Tuning a minibinder against a Micromonospora DUF86 protein

The target was a DUF86 domain-containing protein from an unclassified Micromonospora, possibly a single domain of it: MRRCWQRACACLTRLALQQGLRTYWEQVDASVLSRCPTRHQLLALPVYADVSTARLARTAWHGLSRAMHHHVYELAPTHAELRAWHRDVAALLDELKHRVGSASSS

The starting design was a 93-residue minibinder: SSITFKQVENIFAIAKQLPSFLENAEENGDEELKEELEEFLEYINHHFKKLIKKYPPNSKRRKRLEKQYKEFKAFVTDGGFDIDFDEDDDDDD

Folding the sequences together gives this model.
């Protein structure tokens, strides 16, 4: 309906990203990164994954953070933007799970 | 909820790996990564200074931390990053 549902969607997607990162750090023996603000965790992600995954995560985080905190005089994100960020977070978290699962199986 | 001695060492070790990724990212047009790394280095600097203050002068742990802090400052300077190592001290003057 209004900006309320957009903010809620962005908030839930941000929380999913943060939880997925926390789980990933524990699995790759880098749990100390969970003590850092999320922006620093995302900067470190290429050490433990790859540059394209890290870029995707940073871009999604910045967009979701702006969408969650937008002021009344700023343009709200479009439905298409929110869906793209949600898709990007889901794909990113699946990739992180796959990386851990492949390493464990090997 | 203070970061421990070992945790600061681990975070710095991770940060040392980041400049090579930033060079690749800048070649691909990701210009904001240097600013993000400078913010992360400021975070690390803050915790080094807090942690060093927790140990008595001349204690074994403080000497080790001060040596690592010297290495951290050299890393930042040699990497061409511009951060304020004394940010917390500016409020005293």
């Amino acid at each position: 309906m209004r900006r309320c549902w957009q903010r809620a969607c962005a908030c839930l997607t941000r929380l999913a990203l943060q939880q997925g990162l926390r789980t990933y750090w524990e699995q790759v023996d880098a749990s100390v990164l969970s003590r850092c603000p999320t922006r620093h965790q995302l900067l470190a992600l290429p050490v433990y994954a790859d540059v394209s995954t890290a870029r995707l995560a940073r871009t999604a985080w910045h967009g979701l953070s702006r969408a969650m905190h937008h002021h009344v005089y700023e343009l709200a994100p479009t439905h298409a933007e929110l869906r793209a960020w949600h898709r990007d977070v889901a794909a990113l978290l699946d990739e992180l799970k796959h990386r851990v699962g492949s390493a464990s199986s090997s | 909820s203070s970061i421990t001695f070992k945790q600061v060492e681990n975070i710095f070790a991770i940060a040392k790996q980041l400049p090579s990724f930033l060079e690749n990212a800048e070649e691909n047009g990701d210009e904001e990564l240097k600013e993000e790394l400078e913010e992360f280095l400021e975070y690390i600097n803050h915790h080094f200074k807090k942690l060093i203050k927790k140990y008595p002068p001349n204690s074994k742990r403080r000497k080790r931390l001060e040596k690592q802090y010297k290495e951290f400052k050299a890393f930042v300077t040699d990497g061409g990053f511009d951060i304020d190592f004394d940010e917390d001290d500016d409020d005293d003057d």

The site was mostly helical. The target offered nonpolar side chains at V32, L33, L43, V47, Y48 and V51, along with the positively charged R35, R39, R55 and R58. The binder faced it with two helices and nearby loops. All structures and outcomes here were computed, and none was confirmed by experiment.

The first trial changed L to I at position 33, in the binder's second helix, where leucine rested against the target's L43 and R58. Predicted affinity fell far below that of the running best, then the starting design. The variant could not be placed reliably on the target, so its contacts offered no explanation.

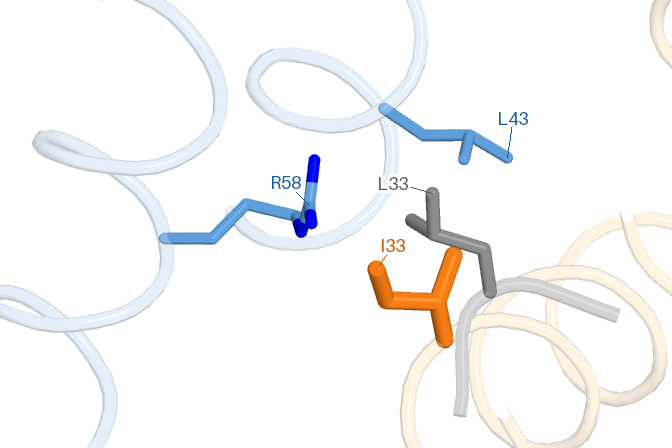
L to I at position 33, overlaid on the earlier pose near the target's L43 and R58, with the old side chain gray, the new one orange and target residues blue. Throughout, dashed lines are the polar contacts of just the one model drawn; the text goes by what most predictions agree on, which may be fewer bonds.

The second trial changed Q to M at position 7, in the first helix. The glutamine lay against the target's V32 and hydrogen bonded to R35. This mutation was expected to weaken the complex greatly, and no dependable binding geometry emerged. Methionine lacks glutamine's amide, so it may have been a poor partner for the arginine.

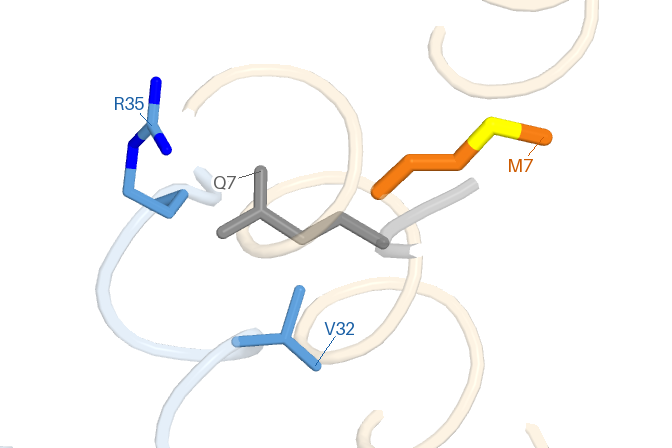
Q to M at position 7, overlaid on the earlier pose, with the target's V32 and R35.

The third trial changed I to T at position 3, in the binder's opening loop, where isoleucine only grazed the target's R35. The variant was predicted to bind much more weakly than the running best. Its placement was uncertain too, and so faint an original contact did little to explain the loss.

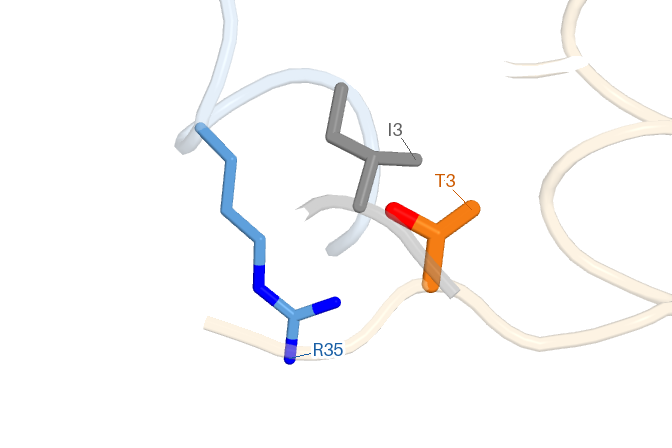
I to T at position 3, beside the target's R35.

The fourth trial changed N to H at position 10, a first-helix residue that just brushed the target's V32. In the prediction, this mutant looked like a large improvement, and it became the running best. H10 settled against V32. Its flat ring probably covered the valine better than the small, polar asparagine had.

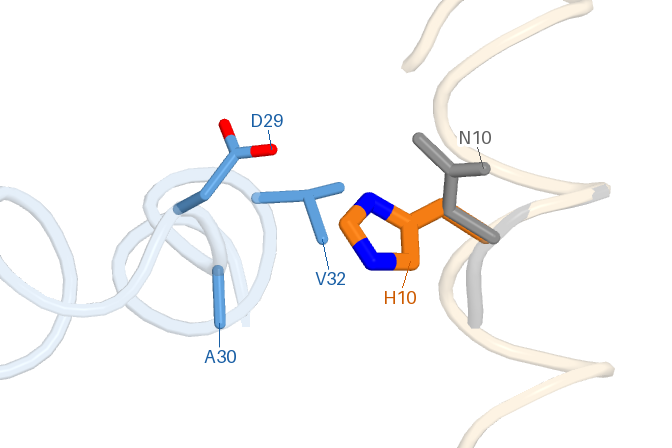
N to H at position 10, with the target's D29, A30 and V32.

The fifth trial, now with H10 in place, changed Q to R at position 17, where the first helix met the target's V47. The computed effect was unfavorable for binding. R17 still touched V47, so the contacts did not account for the decline, though extra positive charge may have been unwelcome on an arginine-rich target.

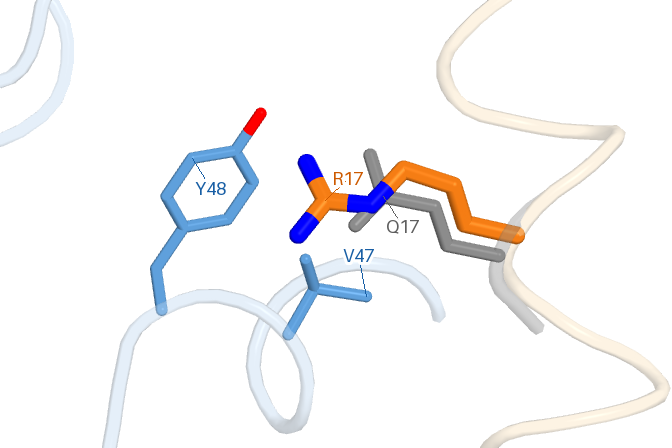
Q to R at position 17, near the target's V47 and Y48.

The sixth trial changed Q to I at position 17, replacing the same glutamine beside the target's V47. Modelled affinity dropped far below the running best, and the complex had no trustworthy arrangement. Isoleucine might seem a natural neighbor for valine, but both replacements fared worse than glutamine, perhaps because a flexible, uncharged polar side chain suited this spot.

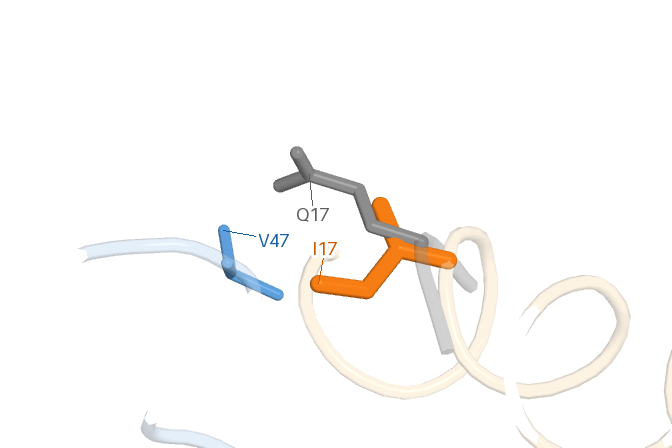
Q to I at position 17, overlaid on the earlier pose, with the target's V47.

The seventh trial changed Q to E at position 7. In the running best, this glutamine touched the target's V32 but no longer hydrogen bonded to R35. The mutation was expected to strengthen the complex greatly, and it joined H10 in the new running best. E7 kept the V32 contact and formed a salt bridge with R35. Glutamate is nearly the same shape as glutamine, so the added negative charge was the likely source of the gain.

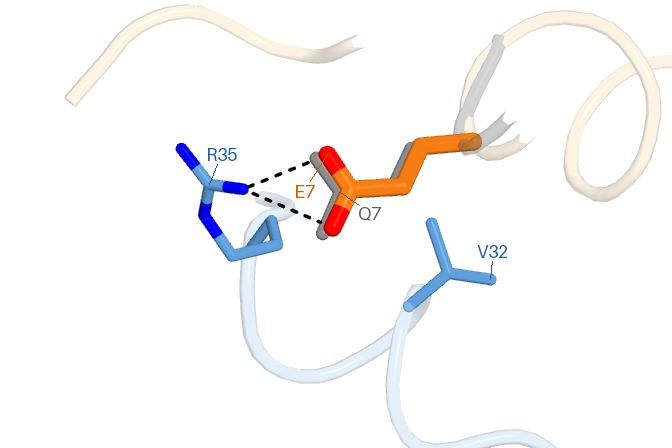
Q to E at position 7, with the target's V32 and R35.

The eighth trial changed F to Q at position 40, in the second helix, where the ring leaned on the target's H40 and L43. Binding was predicted to be much weaker than for the running best, and the variant found no convincing position on the target. A polar amide probably could not replace the broad nonpolar face of phenylalanine.

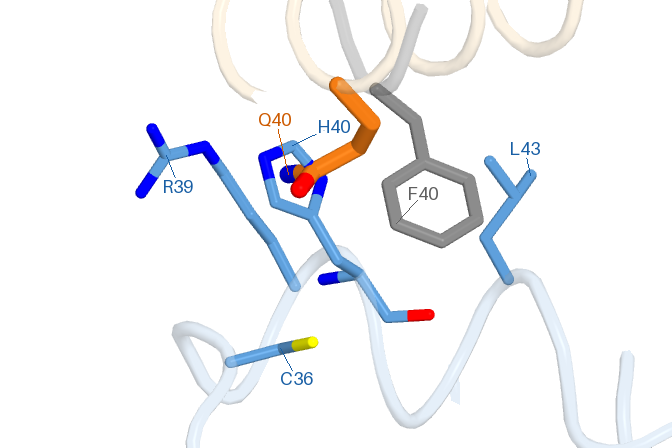
F to Q at position 40, overlaid on the earlier pose, with the target's C36, R39, H40 and L43.

The ninth trial changed N to L at position 24, a first-helix residue in marginal contact with the target's V51 and R55. As modelled, this mutant looked like a big step backward. L24 did nestle against V51, but the binder's L18 lost the target's A44, its F21 lost V47 and its D30 lost R55. Making room for leucine may have shifted the binder, costing more than the new contact returned.

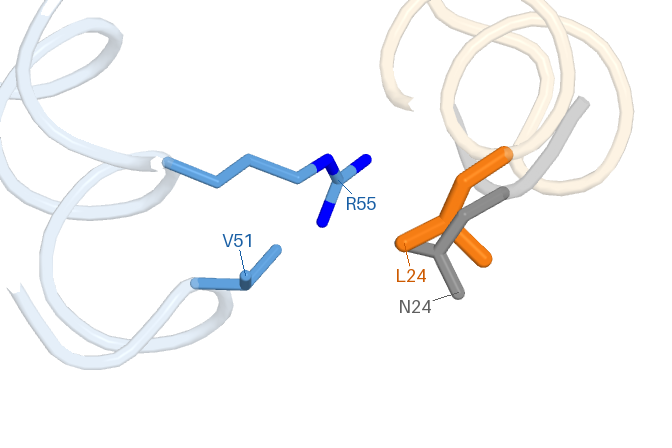
N to L at position 24, with the target's V51 and R55.

The tenth trial changed E to N at position 36, in the second helix. The glutamate formed a salt bridge with the target's R58 and a hydrogen bond with H62. The computed effect on binding was strongly unfavorable. N36 made neither interaction and only skimmed the target's H40 and L43. The binder's L33 traded L43 for R58, while its N28 and D30 both lost R55. Shorter and neutral, asparagine probably could not anchor this region.

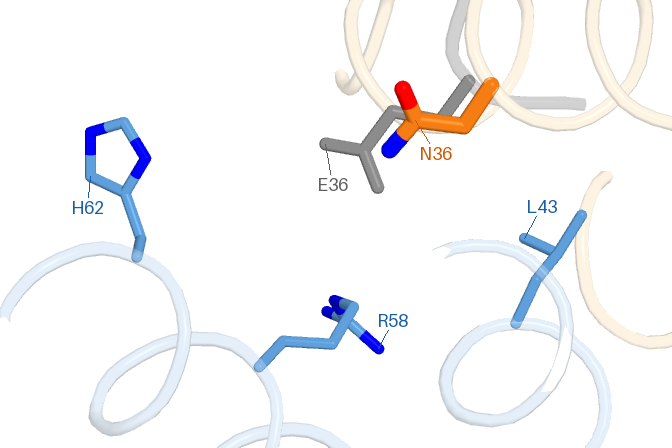
E to N at position 36, with the target's L43, R58 and H62.

The eleventh trial changed E to F at position 36, again replacing the partner of the target's R58 and H62. Predicted affinity was far lower than for the running best, with no reliable placement. A small polar residue and a large aromatic one had now both lost out, suggesting that the glutamate's carboxylate was what mattered.

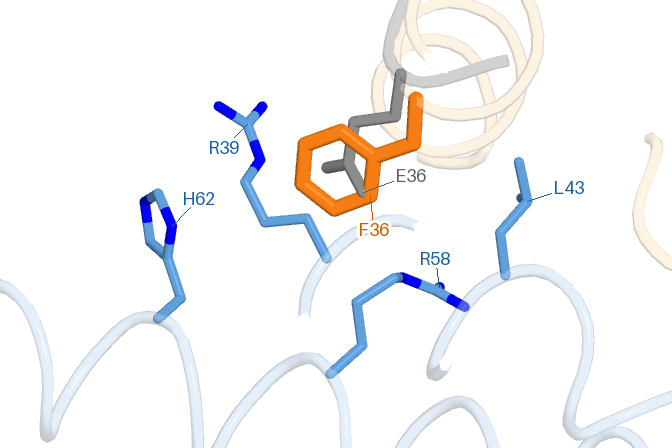
E to F at position 36, with the target's R39, L43, R58 and H62.

The twelfth trial changed D to N at position 30, in the loop between the two helices. The aspartate lay against the target's R55 and formed a salt bridge with R58. This mutation was expected to weaken the complex. N30 held no lasting target contact, and the binder's N28 lost R55 too. With the shape nearly unchanged, the missing charge was the likely cause.

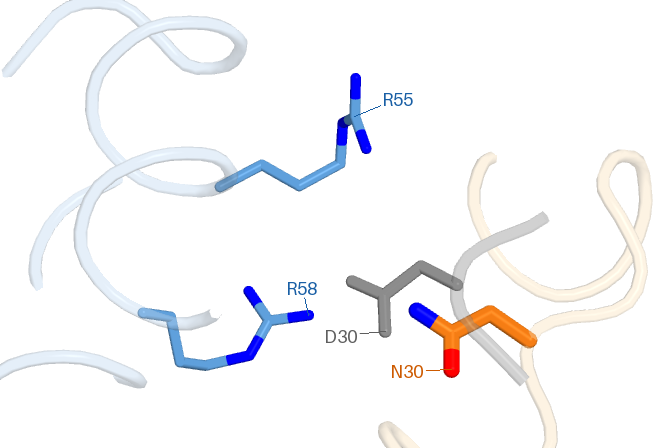
D to N at position 30, with the target's R55 and R58.

The thirteenth trial changed I to E at position 14, where the first helix pressed against the target's L33 and Y48. The variant was predicted to bind far more weakly than the running best, and its position on the target was unresolved. Here an acid would have faced largely nonpolar neighbors, which presumably could not repay the cost of pulling a charge out of water.

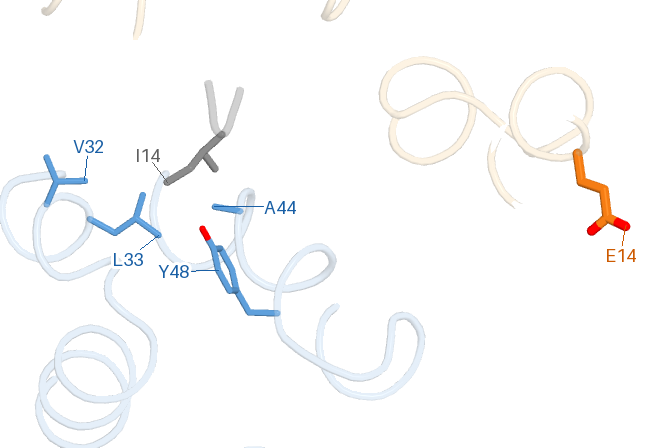
I to E at position 14, overlaid on the earlier pose, with the target's V32, L33, A44 and Y48.

The fourteenth trial changed I to Y at position 3, which by now rested against the target's R35. In the prediction, the mutant looked like a wash, and it was not kept. Y3 touched both V32 and R35 and hydrogen bonded to the R35 backbone. However, the binder's S1 lost its hydrogen bonds to R35, and its I11 lost the target's C36. The gains and losses may simply have cancelled.

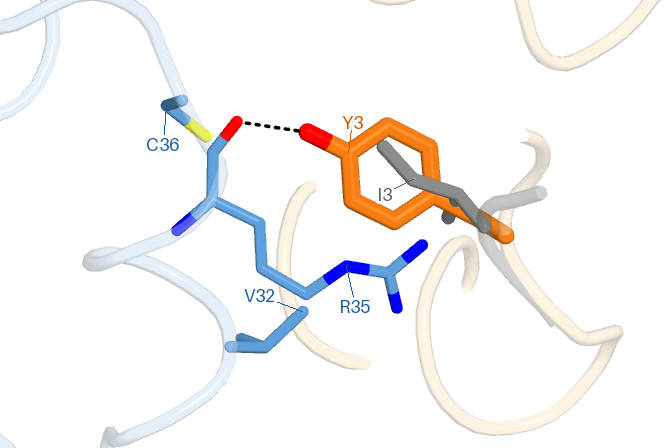
I to Y at position 3, with the target's V32, R35 and C36.

The fifteenth trial repeated L to I at position 33, this time with E7 and H10 present and the leucine touching the target's L43. The computed effect was about neutral for binding, so leucine stayed. I33 reached both L43 and R58, while the binder's D30 lost R55. The same mutation had been very costly in the starting design. Perhaps a better-anchored binder could absorb a change in shape that the original could not.

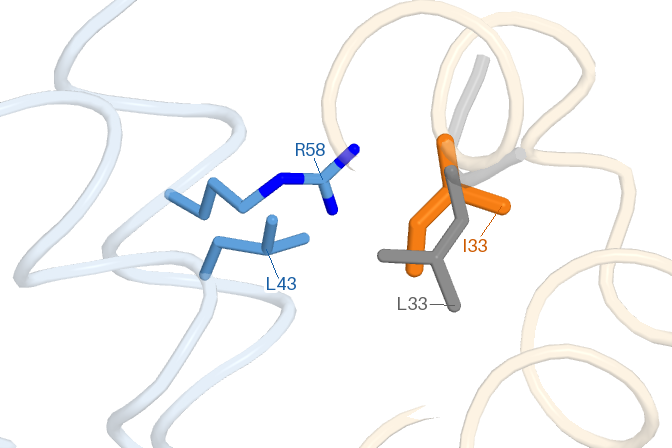
L to I at position 33, with the target's L43 and R58.

The sixteenth trial changed E to K at position 7, where glutamate touched the target's V32 and paired with R35. Modelled affinity fell far below the running best. K7 kept the V32 contact but brought a positive charge close to R35, and the binder lost S1's backbone hydrogen bond to R35 and D30's contact with R55. Repulsion was the likely reason, consistent with glutamate outdoing glutamine and methionine here.

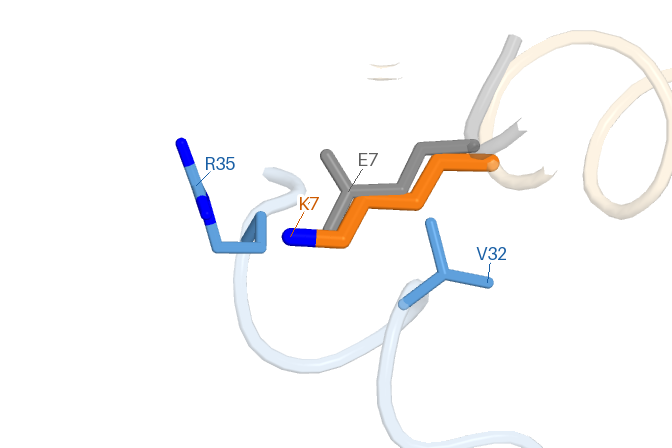
E to K at position 7, with the target's V32 and R35.

The best design overall carried N to H at position 10 and Q to E at position 7. It had a confidently modelled interface and was predicted to bind far better than the start: SSITFKEVEHIFAIAKQLPSFLENAEENGDEELKEELEEFLEYINHHFKKLIKKYPPNSKRRKRLEKQYKEFKAFVTDGGFDIDFDEDDDDDD

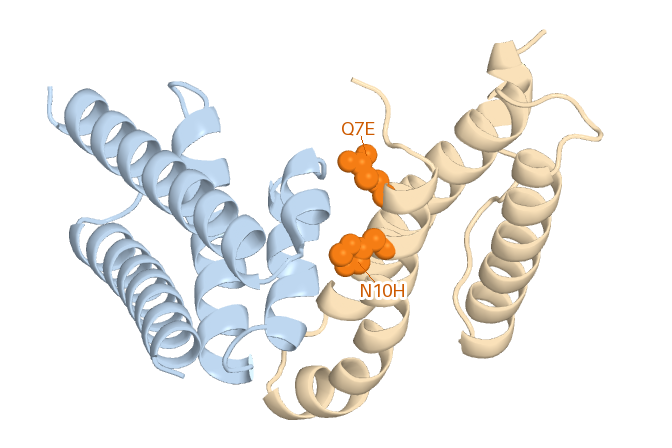
The final complex, with the target pale blue, the binder pale orange and the side chains changed at positions 7 and 10 as orange spheres.

For this target, the predictions favored acids placed against its arginines: the binder's E7 at R35, and its D30 and E36 at R58, with E36 also reaching H62. They favored a histidine ring at position 10 over the target's V32, nonpolar I14 against the target's L33 and Y48, and aromatic F40 against the target's H40 and L43. The binder's I11, L18, F21, L37 and Y43 also lined the modelled interface, though they were never varied.

Once E7 and H10 were present, position 33 tolerated leucine or isoleucine, and position 3 isoleucine or tyrosine. The predictions argued against neutralizing or reversing the three acids, putting polar residues at 14 or 40, and shrinking position 3 to threonine. They also favored keeping Q17 and N24, where a greasier side chain did poorly even with a target valine next door.